Mutating a minibinder against the flagellar protein FlgN

The target was FlgN from Gammaproteobacteria, or possibly one domain of it: MTLATLMREELMEVERLQQWLQREYDALKARDLADLEQVVAEKQQCVDRLRALTDARLDYLKAQGIADARHWVSHVERLPVAERREIDTLWDALEQTAQQVRAQNEVNGAVIAASRNHVERTLAILHGRDSLDFLYDQDSRKVFGGRNQPIAKA

The starting design was a 67-residue minibinder: MSSEDEDEIKFFKRLLAFARRLAKEKGVDDDDDDDDDDKPFDVFLGKEFLDMLFSDLLKIIFGVPPQ

Predicted structure:
Amino acid sequence: MTLATLMREELMEVERLQQWLQREYDALKARDLADLEQVVAEKQQCVDRLRALTDARLDYLKAQGIADARHWVSHVERLPVAERREIDTLWDALEQTAQQVRAQNEVNGAVIAASRNHVERTLAILHGRDSLDFLYDQDSRKVFGGRNQPIAKA
Amino acid sequence: MSSEDEDEIKFFKRLLAFARRLAKEKGVDDDDDDDDDDKPFDVFLGKEFLDMLFSDLLKIIFGVPPQ
């Protein structure tokens, strides 16, 4: 097992994660909960596999005696030039793809936040009907002010 | 209220319920979190994992500091 092999597998899973996040965005926009539940399940499996691959890479580094920057430099200098170039390429691709994953996840979060804000504003406009209580646990009562007893409603 | 408003409220209610189920399955249903309704969506969005992913990519080149 080589470092490059582990990094290639990590890159494949990060790229899959990017694809699932795009599907998640599409399902959110379509308000397709059934598809969204399936996509989130696949996303979670992808996350679990990626976590295992990252742990394996860290274990590989430890088994090679790579504990600091000096050990890293010595290890890389002993690698064939082609493998070192591949590792540099994989690092750049991992970083770029991870940044894309983060950006898409922020977009998906913003879609959810926008939906929450719209729902909250709509229910606040309709407030005199006590509609908001169904969104929150009854033991914590929210500021949207469900049907509170009016102060001396006279 | 428009039919689109009703559809979005229905969708969001179901989405929140799904996110709460997912958080419970992952053991993130601490009853001390009574003032923040964003935690189920943090689990849904995998915020902790993404922070770990970004941190671990930085660790590819930097190991444990030298003694």

The site lay mostly on FlgN's helices. Binder helix 1 ran past the target's Arg31 to Val40 and Ser115 to Leu123, helix 2 met its Val40 and Ile112, helix 3 its Val47 and Asn105, and helix 4 its Trp91. Structures and outcomes alike came from computation, with nothing measured by experiment. Each variant was made from the best design so far, called the reference, and compared with it.

Leu57Lys and Ile60Thr seemed to leave predicted affinity about where it was. In helix 4, Leu57 had grazed the target's Trp91, Leu94 and Ala98, and Ile60 had rested on Trp91. Neither polar replacement held a contact. The pose shifted, however, and the binder's Ile61 and Phe62 found the target's Leu61 and Trp91, respectively, which may have compensated. The starting design remained the reference.

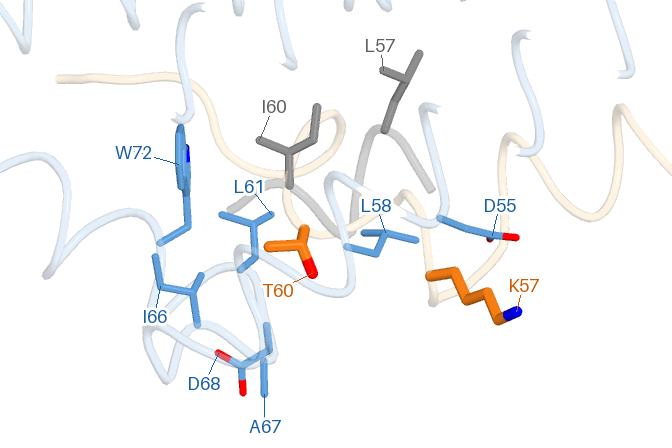
Ile60Thr and Leu57Lys near the target's Leu58, Leu61 and Trp72, with old side chains gray, new ones orange and target residues blue. These views use one predicted model apiece and draw its polar contacts as dashes; the discussion ignores those that don't recur across predictions.

For Lys13Glu with Leu50Arg, the verdict was a predicted loss. Lys13 in helix 1 had lain against the target's Phe134, a contact glutamate did not keep. Leu50 in helix 3 had packed on the target's Asn105, whereas arginine only brushed Asn105 and Glu106. The binder's Leu53 also left the target's Leu50. A long, charged side chain may have fitted poorly at position 50, though either mutation could have been responsible. Both were discarded.

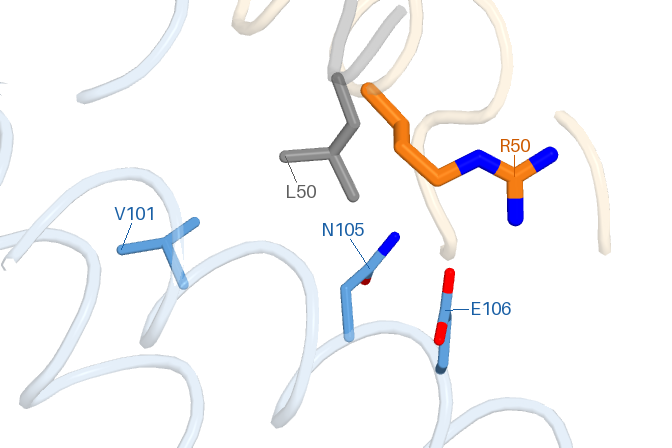
Leu50Arg beside the target's Val101, Asn105 and Glu106.

Asp35Glu and Phe49Trp brought no real departure from the reference in predicted affinity and were not kept. Loop position 35 had no lasting contact with either acid. In helix 3, tryptophan retained the target's Val47 but exchanged its Leu50 and Arg51 for Leu17, apparently an even trade of packing. The binder's Asp37 also gained a salt bridge to the target's Arg116.

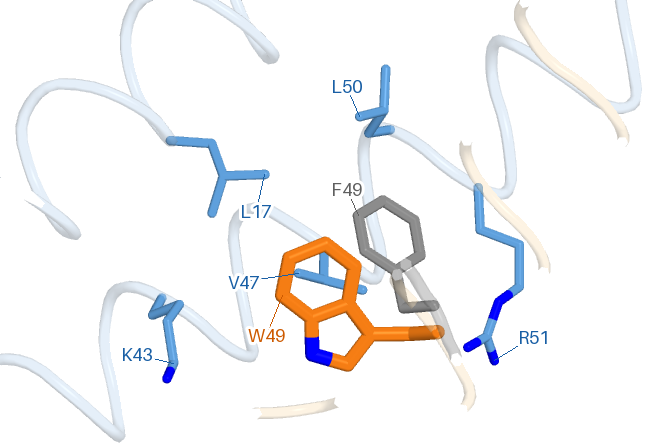
Phe49Trp among the target's Leu17, Val47, Leu50 and Arg51.

With Phe12Asn and Phe44Glu, the modelled complex seemed far more loosely bound, and no reliable pose emerged. Phe12 in helix 1 had covered the target's Ser115, Arg116 and Val119. Phe44 in helix 2 had sat among its Glu24, Leu36, Val40 and Ile112. Polar replacements probably stripped away nonpolar packing, and Glu44 would have brought like charge toward Glu24. The pair was rejected, with neither share of the damage known.

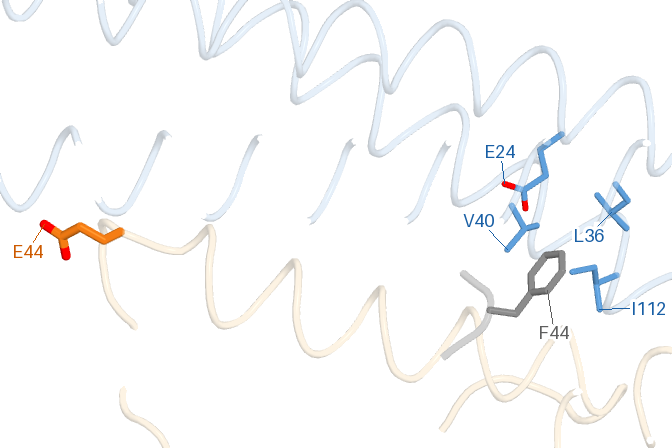
Phe44Glu laid onto the reference pose, with the target's Glu24, Leu36, Val40 and Ile112.

Asp35Pro and Pro66Gly appeared to leave computed affinity unchanged. Both loop positions had lacked steady contacts, and only Pro35 came to skim the target, at Arg116 and Glu120. Proline stiffens a backbone and glycine loosens it, but neither seemed to matter here. The reference stood.

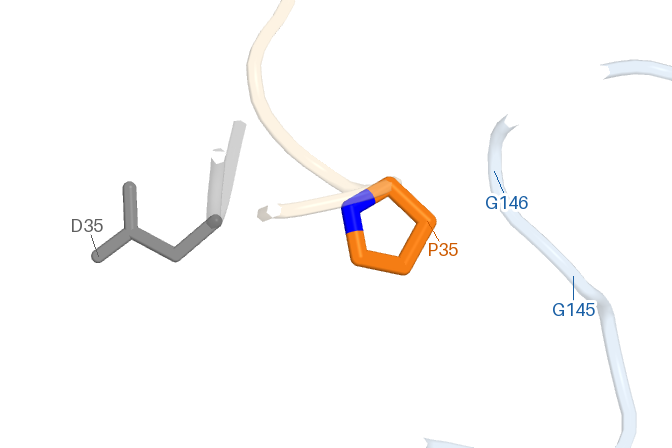
Asp35Pro near the target's Gly145 and Gly146, with the old binder laid onto the new pose.

The verdict on Phe11Leu with Leu22Glu was a large predicted loss, without a trustworthy pose. In helix 1, Phe11 had packed against the target's Arg31 and Leu33, while Leu22 had just reached its Val40 and Gln44. Leucine lacks the flat ring that can lie along an arginine side chain, and glutamate put a charge near a nonpolar valine. Either might have unsettled the helix, and both were dropped.

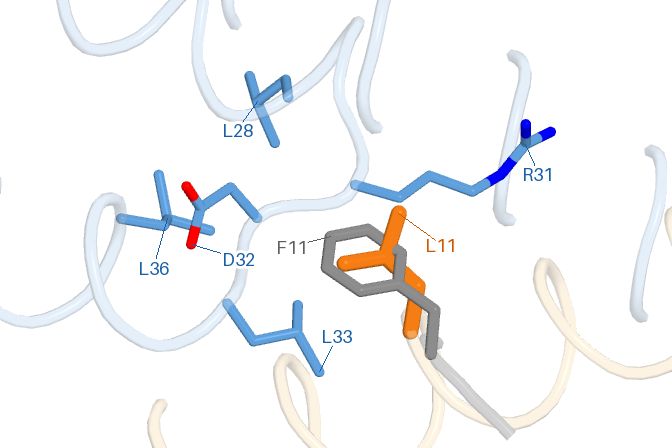
Phe11Leu beside the target's Leu28, Arg31, Leu33 and Leu36.

Arg14Glu and Ile60Glu produced no clear change in predicted affinity and were set aside. Position 14 in helix 1 packed on the target's Leu33 with either charge, suggesting that the carbon stem of the side chain supplied the contact. Position 60 moved from the target's Trp91 to its Leu58, again tolerating a polar residue.

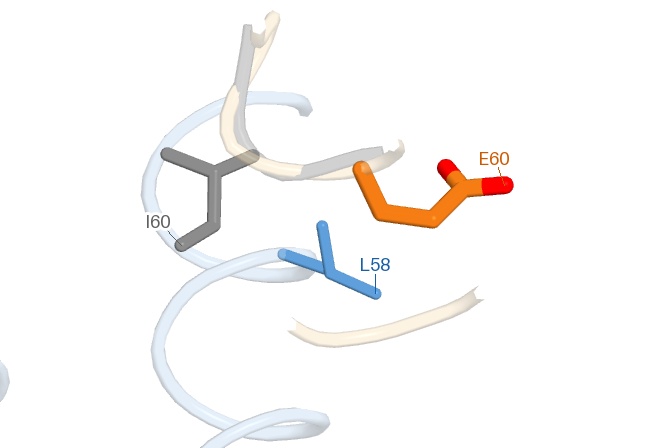
Ile60Glu and the target's Leu58, with the old binder laid onto the new pose.

With Phe18Gln and Leu22Asn, binding was predicted to be weaker. Phe18 in helix 1 had spanned the target's Glu37 and Val40, but glutamine kept only Glu37. Asn22 stayed as marginal as leucine had been. The binder also lost its Arg21 salt bridge to the target's Glu37 and its Glu8 packing on the target's Arg31. New contacts from the binder's Leu15 apparently could not make up for these losses, and the variant was discarded.

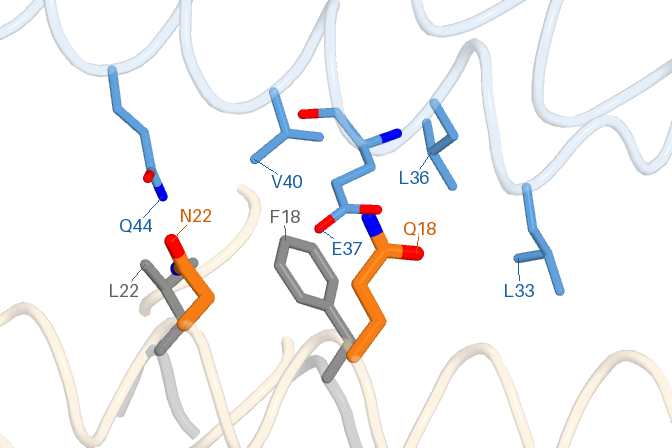
Phe18Gln and Leu22Asn near the target's Glu37, Val40 and Gln44.

Phe44Met and Leu58Asp seemed to raise predicted affinity. Methionine kept the packing on the target's Val40 and the backbone hydrogen bond to its Lys43, but gave up Glu24, Leu36 and Ile112. In helix 4, Asp58 lost leucine's faint touch on the target's Trp91. The pose shifted, and the binder's Leu50 reached the target's Val101. These contacts did not readily explain the gain, nor could either mutation claim it alone. This variant became the reference.

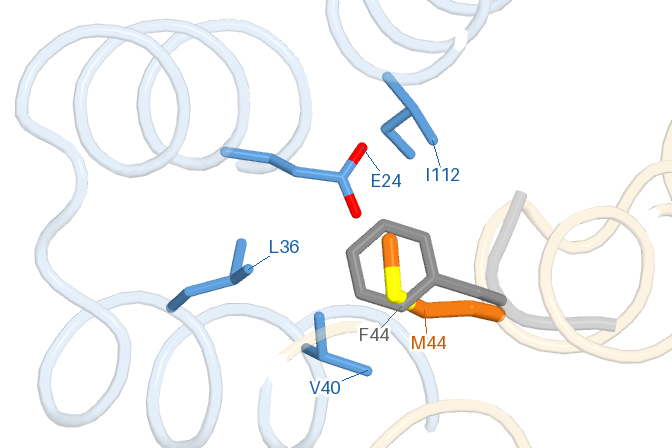
Phe44Met with the target's Glu24, Leu36, Val40 and Ile112.

Ile9Phe with Asp35Gln was judged neutral for predicted binding and was not retained. In this reference, Ile9 in helix 1 touched the target's Val119, and phenylalanine extended the contact to Leu123. Gln35 lost a fleeting approach to the target's Arg141. The nonpolar patch evidently had room for a ring but offered little reward for it.

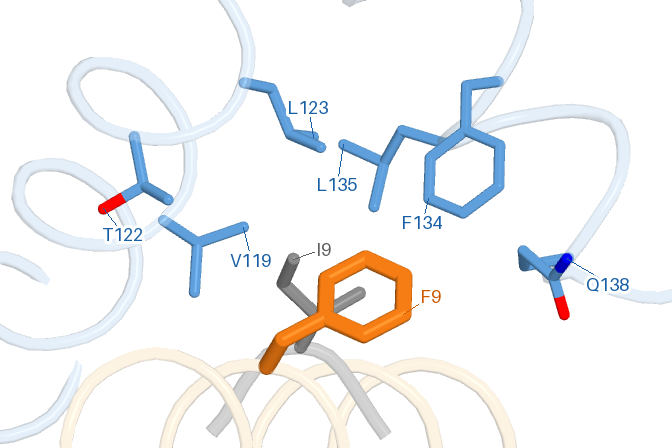
Ile9Phe near the target's Val119, Thr122 and Leu123.

Arg20Lys and Ile61Leu, both conservative, left predicted affinity level with the reference. Position 20 in helix 1 stayed clear of the target. Leu61 in helix 4 kept isoleucine's contact with the target's Trp91 and added Trp72, without evident benefit. Neither was carried forward.

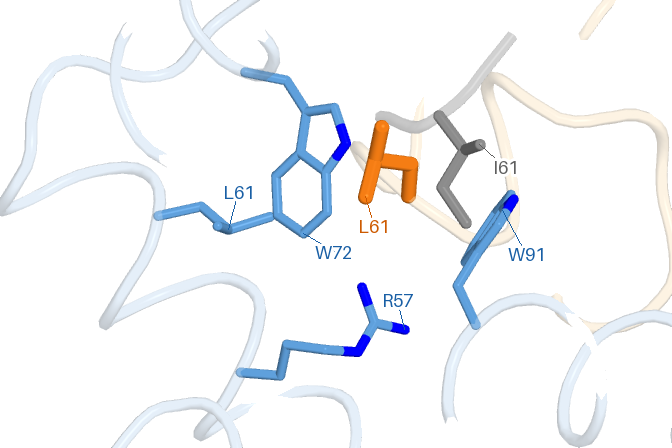
Ile61Leu near the target's Trp72 and Trp91, with the old binder laid onto the new pose.

With Leu50Ile and Met52Lys, both in helix 3, the modelled complex seemed more tightly bound. Ile50 kept the target's Val101 and Asn105 and added its Leu17 and Arg102, while Lys52 gave up a slight contact with its Arg51. The binder's Leu53 gained the target's Ala98, and its Phe54 moved from the target's Gln99 and Arg102 to Leu94. Branched isoleucine may have seated this segment better on nonpolar surface, although its effect was not isolated. Both mutations joined the reference.

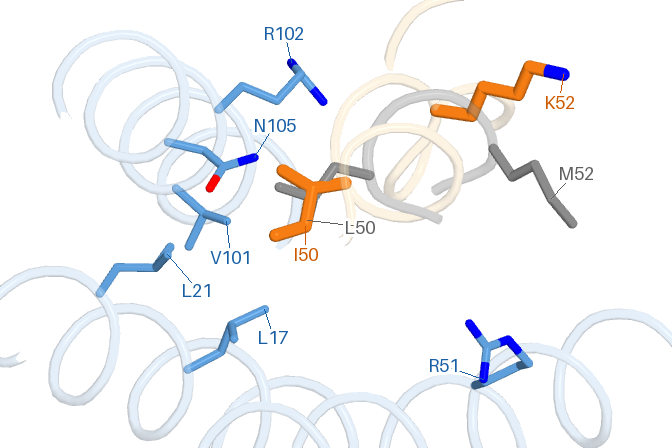
Leu50Ile and Met52Lys with the target's Leu17, Arg51, Val101, Arg102 and Asn105.

Leu22Ala and Phe62Leu appeared to leave predicted affinity as it was and were not adopted. Leu22 now packed on the target's Gln44, and alanine lost that contact. In helix 4, Leu62 grazed the target's Trp72, where phenylalanine had held no contact. The binder's Glu8 and Phe11 also lost packing on the target's Arg31 and Leu33, respectively. Bulk at position 22 looked dispensable.

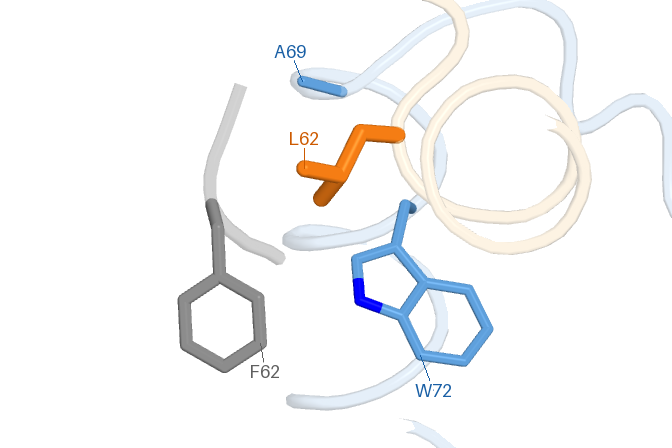
Phe62Leu near the target's Ala69 and Trp72, with the old binder laid onto the new pose.

For Ile9Met with Phe62Met, the computed verdict was neutral. Met9 added the target's Thr122 to the Val119 and Leu123 that isoleucine now reached, and Met62 found its Trp91. The same Glu8 and Phe11 contacts lapsed, perhaps offsetting what the flexible methionines gained. The reference was unchanged.

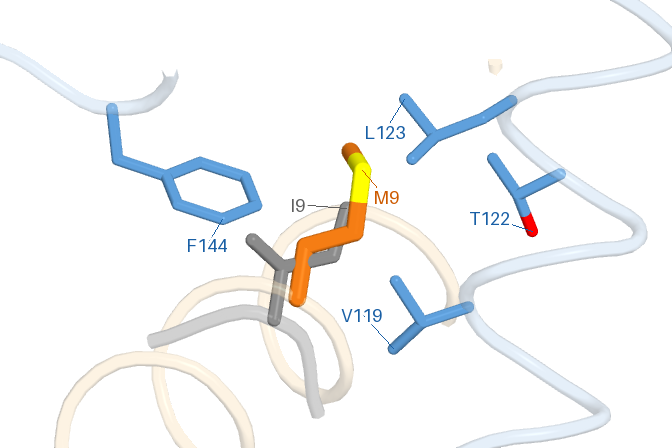
Ile9Met beside the target's Val119, Thr122 and Leu123.

Asp56Glu and Ile61Gln made no appreciable difference to predicted affinity and were left behind. In helix 4, the longer Glu56 traded a salt bridge with the target's Arg57 for packing on its Leu58. Gln61 lost what was by now a faint contact with the target's Trp91. Contacts elsewhere were both made and broken, and neither original contact seemed essential.

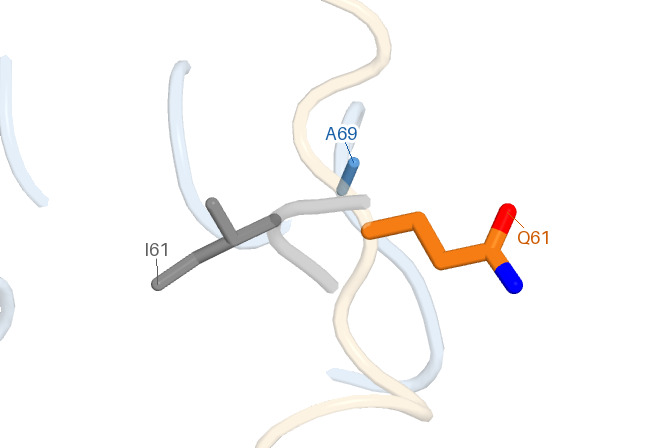
Ile61Gln and the target's Ala69, with the old binder laid onto the new pose.

With Met44Phe and Leu57Tyr, the modelled complex seemed about as tightly bound. Restoring Phe44 recovered the target's Glu24, Leu36 and Ile112. Tyr57 left the target's Trp91, Leu94 and Glu95, where leucine had settled, for its Arg57 and Leu58. The two changes may have cancelled, or neither may have mattered much, so methionine's advantage remained unproven. The reference kept Met44 and Leu57.

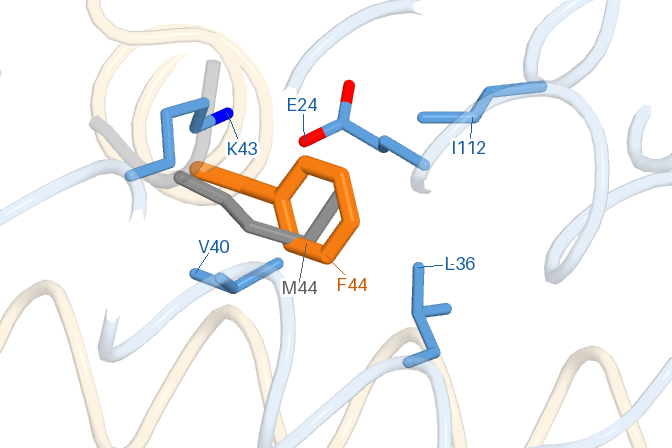
Met44Phe among the target's Glu24, Leu36, Val40, Lys43 and Ile112.

Phe11Glu and Leu22Thr seemed to leave predicted affinity much lower, with no dependable pose, and were rejected. The reference had rested Phe11 on the target's Arg31 and Leu33, and Leu22 on its Gln44. Glutamate could in principle pair with Arg31 but would cover Leu33 poorly. Since Ala22 had been tolerated, losing the Phe11 ring was the likelier cause, although a polar residue at position 22 could also have hurt.

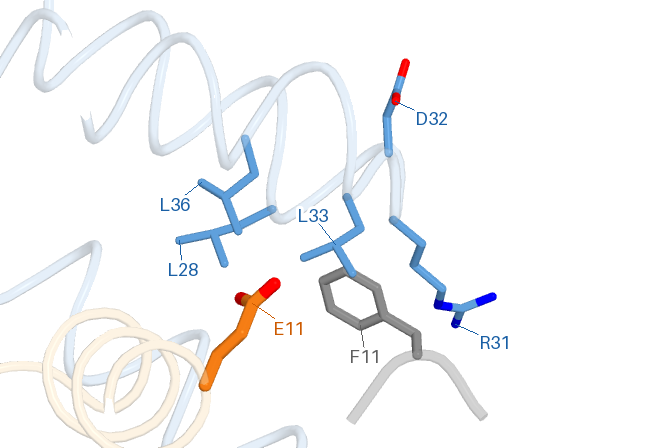
Phe11Glu laid onto the reference pose, with the target's Arg31, Asp32 and Leu33.

Val43Thr with Ile60Trp received a neutral verdict for predicted binding and was not kept. Thr43 in helix 2 lost a light contact with the target's Gln44. Trp60 exchanged the target's Ala69 for its Met7, Arg57, Trp72 and Trp91, adding a backbone hydrogen bond to Arg57. Meanwhile the binder's Glu8 and Phe11 lost some packing. A broader contact at helix 4 did not by itself secure a gain.

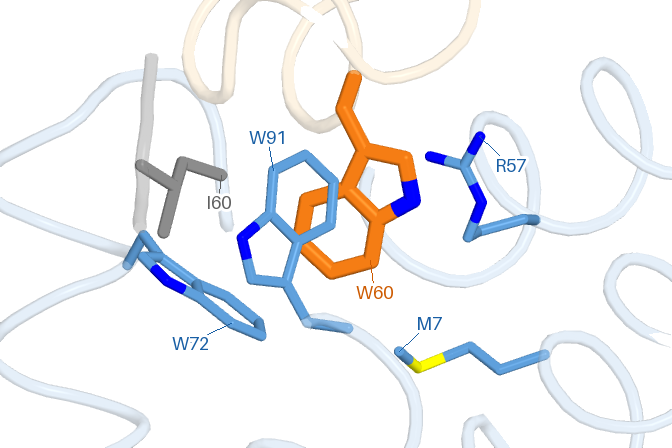
Ile60Trp with the target's Met7, Arg57, Trp72 and Trp91, the old binder laid onto the new pose.

The best design carried Phe44Met, Leu50Ile, Met52Lys and Leu58Asp. It had a confidently modelled interface and was predicted to bind better than the starting design: MSSEDEDEIKFFKRLLAFARRLAKEKGVDDDDDDDDDDKPFDVMLGKEFIDKLFSDLDKIIFGVPPQ

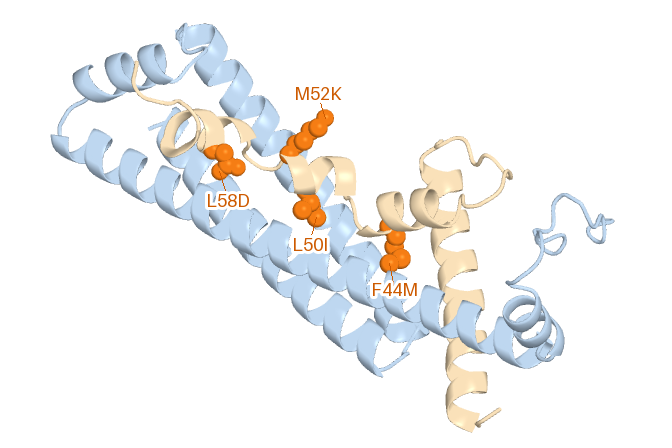
The final complex, with the target pale blue, the binder pale orange and the side chains that differ from the start as orange spheres.

Overall, the predictions favored an aromatic face on binder helix 1, with Phe11 on the target's Arg31 and Leu33, Phe12 on its Ser115, Arg116 and Val119, and Phe18 on its Glu37 and Val40. Salt bridges from the binder's Glu8, Arg21 and Asp38 flanked this packing. They also favored methionine or phenylalanine at binder position 44 against the target's Val40, an aromatic ring at 49 against its Val47, and isoleucine at 50 against its Leu17 and Val101. Position 9 accepted several nonpolar side chains, while loop position 35 and much of helix 4 tolerated varied chemistry without gain. The changes to avoid were removing the rings at 11, 12 and 18, placing charge at 44 or 50, and possibly making 22 polar or 13 acidic. Because every mutation came with a partner, these remained inferences about what FlgN preferred.